Mutational analysis of a nanobody designed against a helix-turn-helix domain protein

The target was a helix-turn-helix domain protein from Xanthomonadales.

Target sequence: MSALSIRIRKARLSARLSQAELARRVGVKRSAVTQWEHPFGTTPNMHHLLQIAVEAGVSAEWLATARGAMRPDAGDATGAERGEHAHDEAESDLLMRFRRLPAQKRRIALRILDALAG

Starting nanobody, numbered sequentially along the chain: QVQLQESGGGLVQAGSSLRLACAATGSISNLDDIGWYRQAPGKQRGMVAIIADNGFKDYADSVKGRFTISRDNAKNTVYLQMNSLKPEDTATYYCHANRFYFLSSYGEAADYWGQGTQVTVSS

Backbone model:
């Protein structure tokens, strides 16, 4: 399994695109998208990765590296910025506390949140 | 720490139907997607059908029109209805799920696999 293949799938499904539809929009065969999302498949080149980001409406940095927000917020002056200060501050504090944890404790923290949610 | 348990496999004749079930521990609404892969002997595991948390469904070309994925949040279960089964559908079927952990900008992701259930379709 590749964390990139999981991010590609998340991006595509969030945009409600089939593998075939993403392939058409990027200009590749469906088999390329199938391989990009396969646990042991191929990795898209940088050109295709940028096209995936555009077509799925996600940040290229997040898609390529997992860093930053999944959805672009730079230059977006719409309601996302206005409504986010209260939620962003609470989320930022939570994320800062989470990022301070060693990886093994991060997994424990996520399992605790799973248990609370359901 | 999501666990997935498949059921509903078996031996059937070509043209028959089966329904697979995948029961999950915890809420399936916490998963970003859940679905089915299959692996025939000597072949790589391949995607069959998935359903995303937003309800979007995607299928492999080889099963479109014959297989239907569905979700029952109350039973915390995902189903694969397999109609018009062919010998080529013979495989071990695995439930699979992805989850992005809280604050997706952090980028942590995990995937989960069931133990598999055998489907054998005789000609």
């Amino acid at each position: 399994m590749s964390a990139l293949s999981i991010r590609i799938r998340k991006a595509r499904l969030s945009a409600r695109l089939s593998q075939a539809e993403l392939a058409r929009r990027v200009g590749v065969k469906r088999s390329a998208v199938t391989q990009w999302e396969h646990p042991f498949g191929t990795t898209p080149n940088m050109h295709h990765l940028l096209q995936i980001a555009v077509e799925a409406g996600v940040s290229a940095e997040w898609l390529a590296t997992a860093r930053g927000a999944m959805r672009p917020d730079a230059g977006d002056a719409t309601g996302a910025e206005r409504g986010e200060h209260a939620h962003d501050e609470a989320e930022s504090d939570l994320l800062m506390r989470f990022r301070r944890l060693p990886a093994q404790k991060r997994r424990i923290a996520l399992r605790i949140l799973d248990a609370l949610a359901g | 720490q999501v666990q997935l348990q498949e059921s509903g496999g078996g031996l059937v004749q070509a043209g028959s139907s089966l329904r697979l079930a995948c029961a999950a521990t915890g809420s399936i609404s916490n998963l970003d997607d859940i679905g089915w892969y299959r692996q025939a002997p000597g072949k790589q595991r391949g995607m069959v059908a998935i359903i995303a948390d937003n309800g979007f469904k995607d299928y492999a070309d080889s099963v479109k029109g014959r297989f239907t994925i569905s979700r029952d949040n109350a039973k915390n279960t995902v189903y694969l209805q397999m109609n018009s089964l062919k010998p080529e559908d013979t495989a071990t079927y695995y439930c699979h799920a992805n989850r992005f952990y809280f604050l997706s900008s952090y980028g942590e992701a995990a995937d989960y696999w069931g133990q598999g259930t055998q489907v054998t379709v005789s000609s």

All structures and binding outcomes described here came from computation rather than experiment.

The first trial combined N54F in CDR2 with F100H in CDR3, and predicted affinity decreased sharply. N54 had hydrogen-bonded to the backbone of target L13 and, through its own backbone, to target R16; phenylalanine offered only packing there. F100 had nestled against target I6, R7, K10 and W62, whereas the more polar histidine found no lasting partner. Either loss could have been responsible, and the starting design remained the current lead.

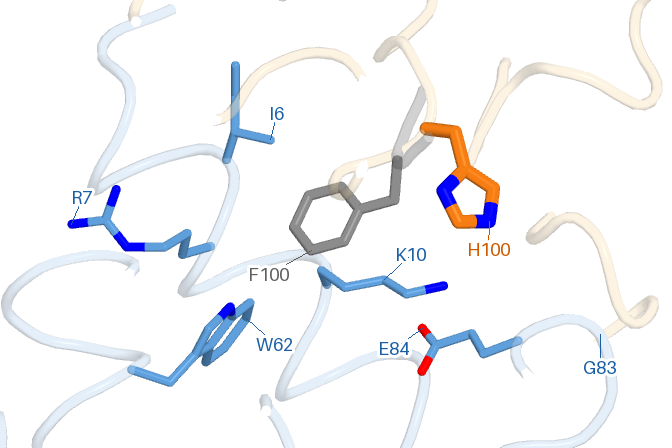
F100H near target I6, R7, K10 and W62, with the old side chain gray, the new one orange and target residues blue. Each close-up shows one of several predicted models, with close polar atoms joined by dashes; the discussion ignores those that don't recur across predictions.

The second trial paired D53N and K57A in CDR2, and predicted affinity increased. Binder position 53 gave up its salt bridge to target K10, binder D32 stopped packing against that lysine, and position 57 engaged the target in neither form. Binder E108 gained contact with target R107, but the contacts did not clearly explain the improvement. Both mutations were carried forward.

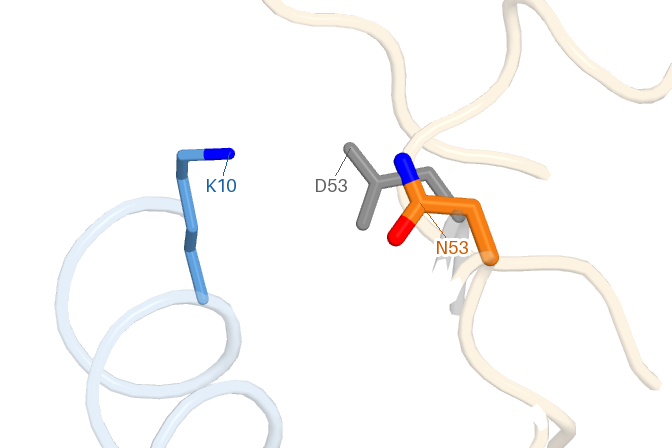
D53N beside target K10.

F100I and S104G, both in CDR3, next made the nanobody more likely to bind, by the model. Isoleucine kept the contacts with target I6, R7, K10 and W62, suggesting that a hydrophobic side chain sufficed without a ring, and glycine gave up only glancing contacts. As the pose shifted, binder D33 formed a salt bridge with target R9 and binder A109 reached target A3, while packing against target R106 and R107 was lost. The pair joined the current lead, their separate contributions unresolved.

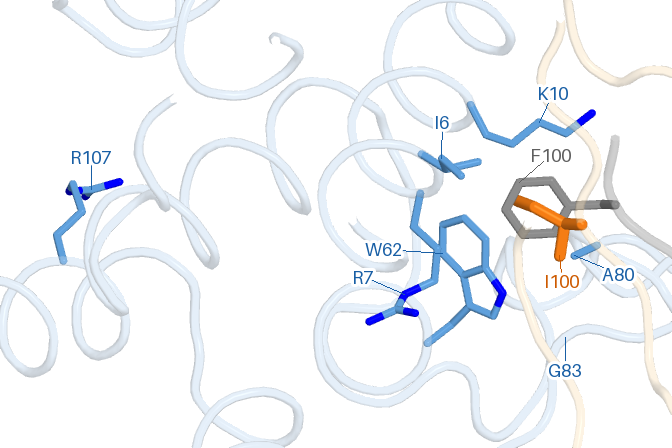
F100I among target I6, R7, K10 and W62.

In the fourth trial, N98Y in CDR3 caused a large decrease in predicted affinity. Asparagine had rested against target I6, and tyrosine extended to target R9 as well. The binder moved, and its D33 lost both packing and a salt bridge with that arginine. The bulky ring probably crowded a useful charge pair, and it was not kept.

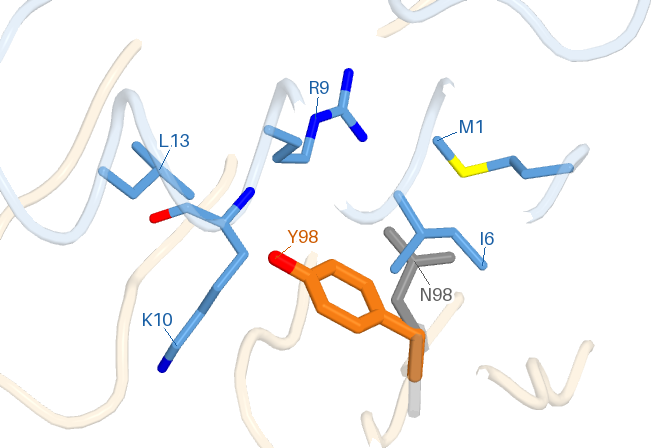
N98Y with target I6, R9 and K10.

With L103M and D111S in CDR3, predicted affinity was essentially unchanged, and the current lead stood. Although the pose shifted, neither leucine nor methionine at binder position 103 held a persistent contact. Serine reproduced the aspartate's packing against target M1 and its hydrogen bond to that residue's backbone, so a negative charge appeared dispensable there.

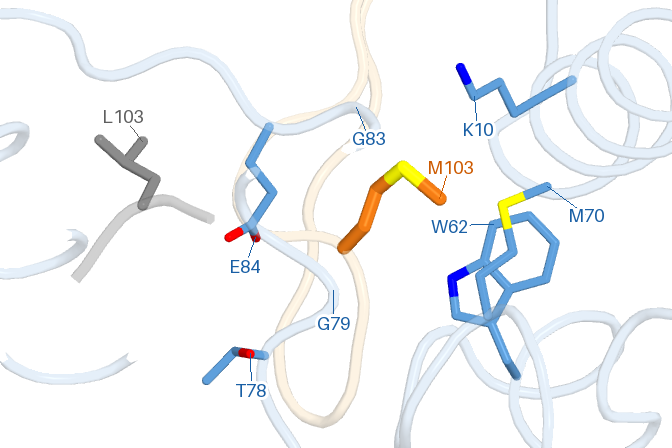
L103M near target W62 and M70, with the old binder overlaid on the new pose.

The sixth trial, A110V in CDR3, left the design about as likely to bind, by the model, and was not adopted. Both alanine and valine merely grazed target I6. Elsewhere, binder Y101 gained contacts with target L110 and D114 while binder D33 lost its salt bridge to target R9, changes that may have offset each other.

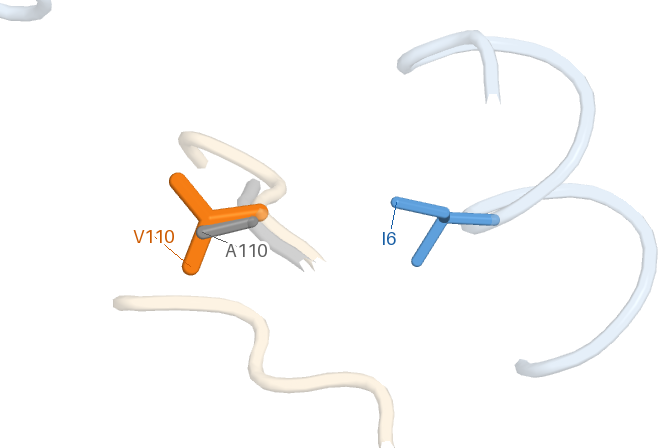
A110V beside target I6, with the old binder overlaid on the new pose.

N30S in CDR1 made little difference to predicted affinity. The pose moved, but neither small polar side chain engaged the target consistently, as might be expected of a position outside the interface. The current lead retained N30.

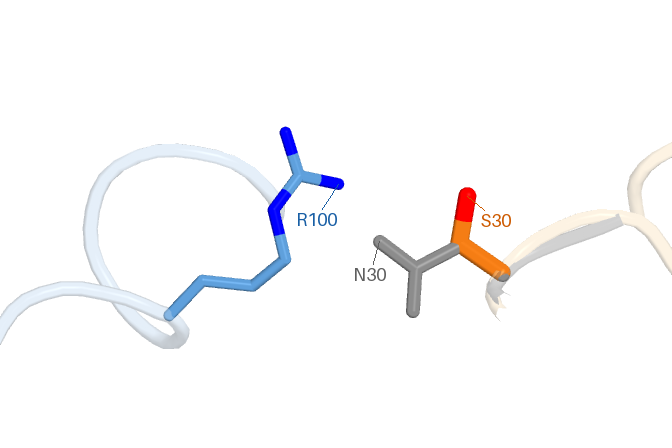
N30S and target R100, with the old binder overlaid on the new pose.

The eighth trial introduced G107T in CDR3, and predicted affinity increased. Glycine had made no stable contact, whereas threonine packed against target W62, hydrogen-bonded to it, and formed a backbone-to-backbone hydrogen bond with target A66. Its methyl and hydroxyl groups plausibly suited tryptophan, which has both a nonpolar face and a hydrogen-bond donor, and it may also have stiffened the loop. Among other changes, binder R99 gained a salt bridge with target D114, and binder F102 reached target M70. G107T entered the current lead.

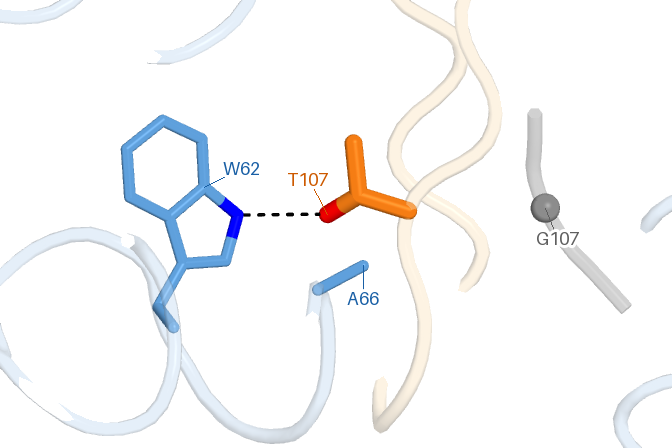
G107T with target W62 and A66, the old binder overlaid on the new pose.

When F102M and S105D were made together in CDR3, the modelled likelihood of binding hardly moved. F102 had lain against target W62 and M70, while methionine only brushed the latter. Aspartate preserved the serine's main-chain hydrogen bond to target G68, which did not directly involve the side chain. The reduced packing carried no evident net cost, and neither mutation was retained.

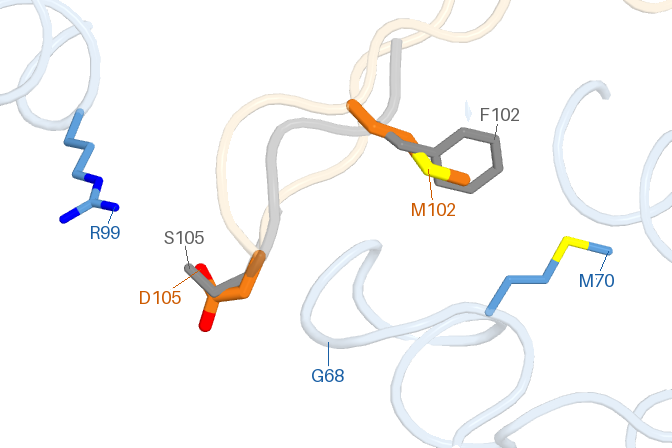
F102M and S105D near target G68 and M70, with the old binder overlaid on the new pose.

The tenth trial combined Y101G and A109V in CDR3, and predicted affinity fell steeply. Glycine removed the tyrosine's packing against target L110 and hydrogen bond to target D114, and binder R99 lost its salt bridge to the same aspartate. Valine kept the alanine's contacts with target A3 and I6. Binder Y106 found new partners, but binder I100 and F102 each lost one. Removal of the tyrosine was a plausible cause, though not isolated, and the pair was discarded.

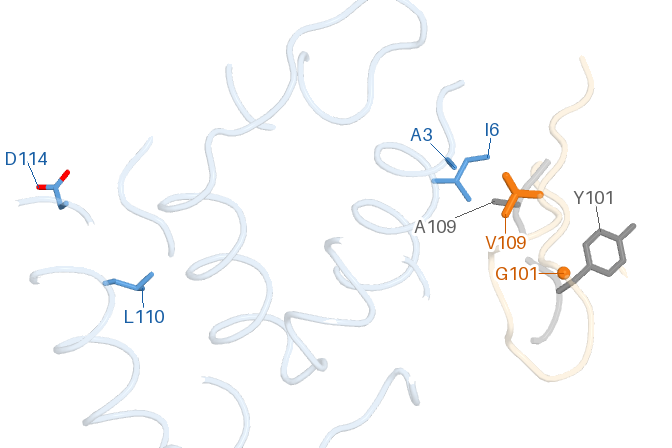
Y101G and A109V with target A3, I6, L110 and D114.

S105D was then tried alone, with no appreciable change in predicted affinity. Aspartate kept the backbone hydrogen bond to target G68 and added a salt bridge with target R106. The cost of stripping water from the charges may have cancelled their attraction. The current lead kept its serine.

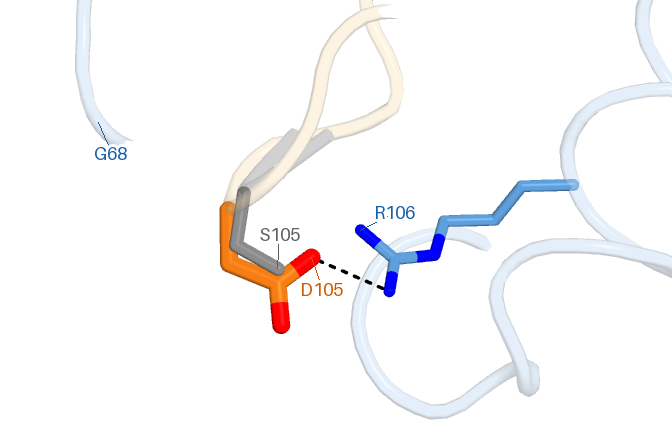
S105D with target G68 and R106.

The twelfth trial joined S27H in CDR1 to N98Y in CDR3, leaving the nanobody much less likely to bind, by the model. Histidine reached target A117 and G118, where serine had had no regular partner. Tyrosine extended beyond target I6 to R9 and K10, and binder D33 again lost its hold on target R9. This repetition supported the crowding explanation, and both mutations were dropped.

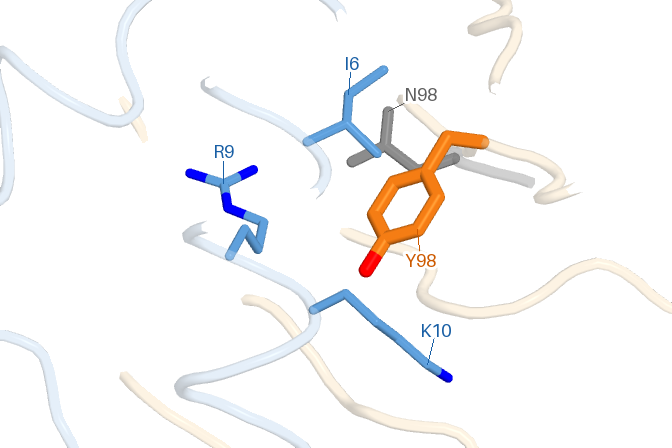
N98Y with target I6, R9 and K10, the old binder overlaid on the new pose.

After I50L in CDR2 and Y106F in CDR3, predicted affinity stayed about level. Leucine covered target R9 and L13 as isoleucine had. Phenylalanine kept the tyrosine's contact with target R67 but not A66, and binder L103 let go of target R106. These conservative exchanges seemed tolerated, but did not displace the current lead.

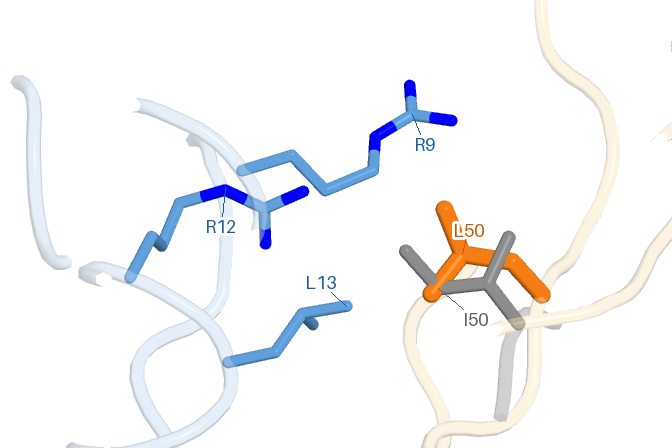
I50L with target R9, R12 and L13.

In the fourteenth trial, N54D in CDR2 and A109L in CDR3 decreased predicted affinity. Aspartate traded the asparagine's hydrogen bonds with target L13 and R16 for a salt bridge to the latter, and nearby binder F56 lost target S18. Leucine still touched target A3 and I6, but other CDR3 contacts rearranged. Either the lost hydrogen bonds or the added bulk could have accounted for the decline, and neither mutation was kept.

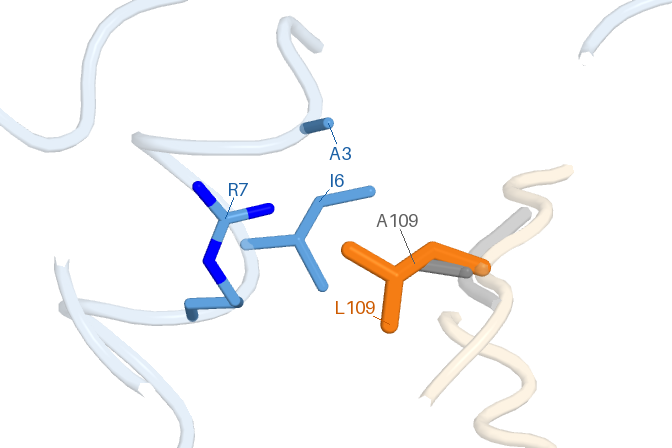
A109L near target A3, I6 and R7, with the old binder overlaid on the new pose.

D58Y in CDR2 made binding far less likely, by the model. Aspartate had formed a salt bridge with target R12, packed against target S18 and hydrogen-bonded to the backbone of target Q19. The variant could not be placed reliably on the target, so its contacts were unknown. A large neutral ring presumably could not replace a compact carboxylate at this polar site, and D58 was retained.

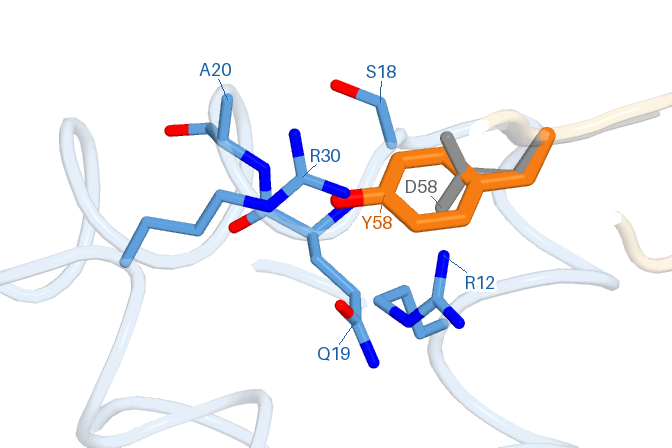
D58Y near target R12, S18 and Q19, with the variant overlaid on the earlier design's pose.

The best design overall came from the eighth trial and carried D53N, K57A, F100I, S104G and G107T. Its predicted affinity was far higher than that of the starting nanobody, and its interface was modelled with confidence.

Final sequence: QVQLQESGGGLVQAGSSLRLACAATGSISNLDDIGWYRQAPGKQRGMVAIIANNGFADYADSVKGRFTISRDNAKNTVYLQMNSLKPEDTATYYCHANRIYFLGSYTEAADYWGQGTQVTVSS

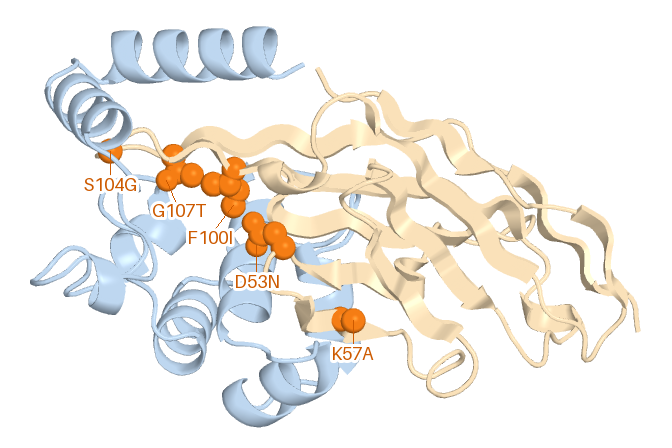
The whole final complex, with the target pale blue, the binder pale orange and side chains that differ from the start as orange spheres.

Taken together, the predictions favored a binder that met the target's basic residues with carboxylates: binder D32, D33, D58 and D61 paired with target K10, R9, R12 and R30, respectively. Hydrophobic binder residues I50, A52 and F56 surrounded target L13, with binder N54 hydrogen-bonding to its backbone. In CDR3, the favored arrangement placed compact N98 and A109 and hydrophobic I100 against target I6, and basic R99 and aromatic Y101 against target D114. A small hydroxyl-bearing threonine at binder position 107, facing target W62, was the only improvement traced to a single mutation.

The predictions most clearly disfavored tyrosine at binder positions 58 and 98. Replacing N54, enlarging A109, placing histidine at 100 and removing the Y101 side chain also accompanied decreases in predicted affinity, although each was seen only in a paired mutation. An extra salt bridge from binder position 105, like the modest exchanges at 30, 50, 102, 103, 106, 110 and 111, brought no predicted benefit.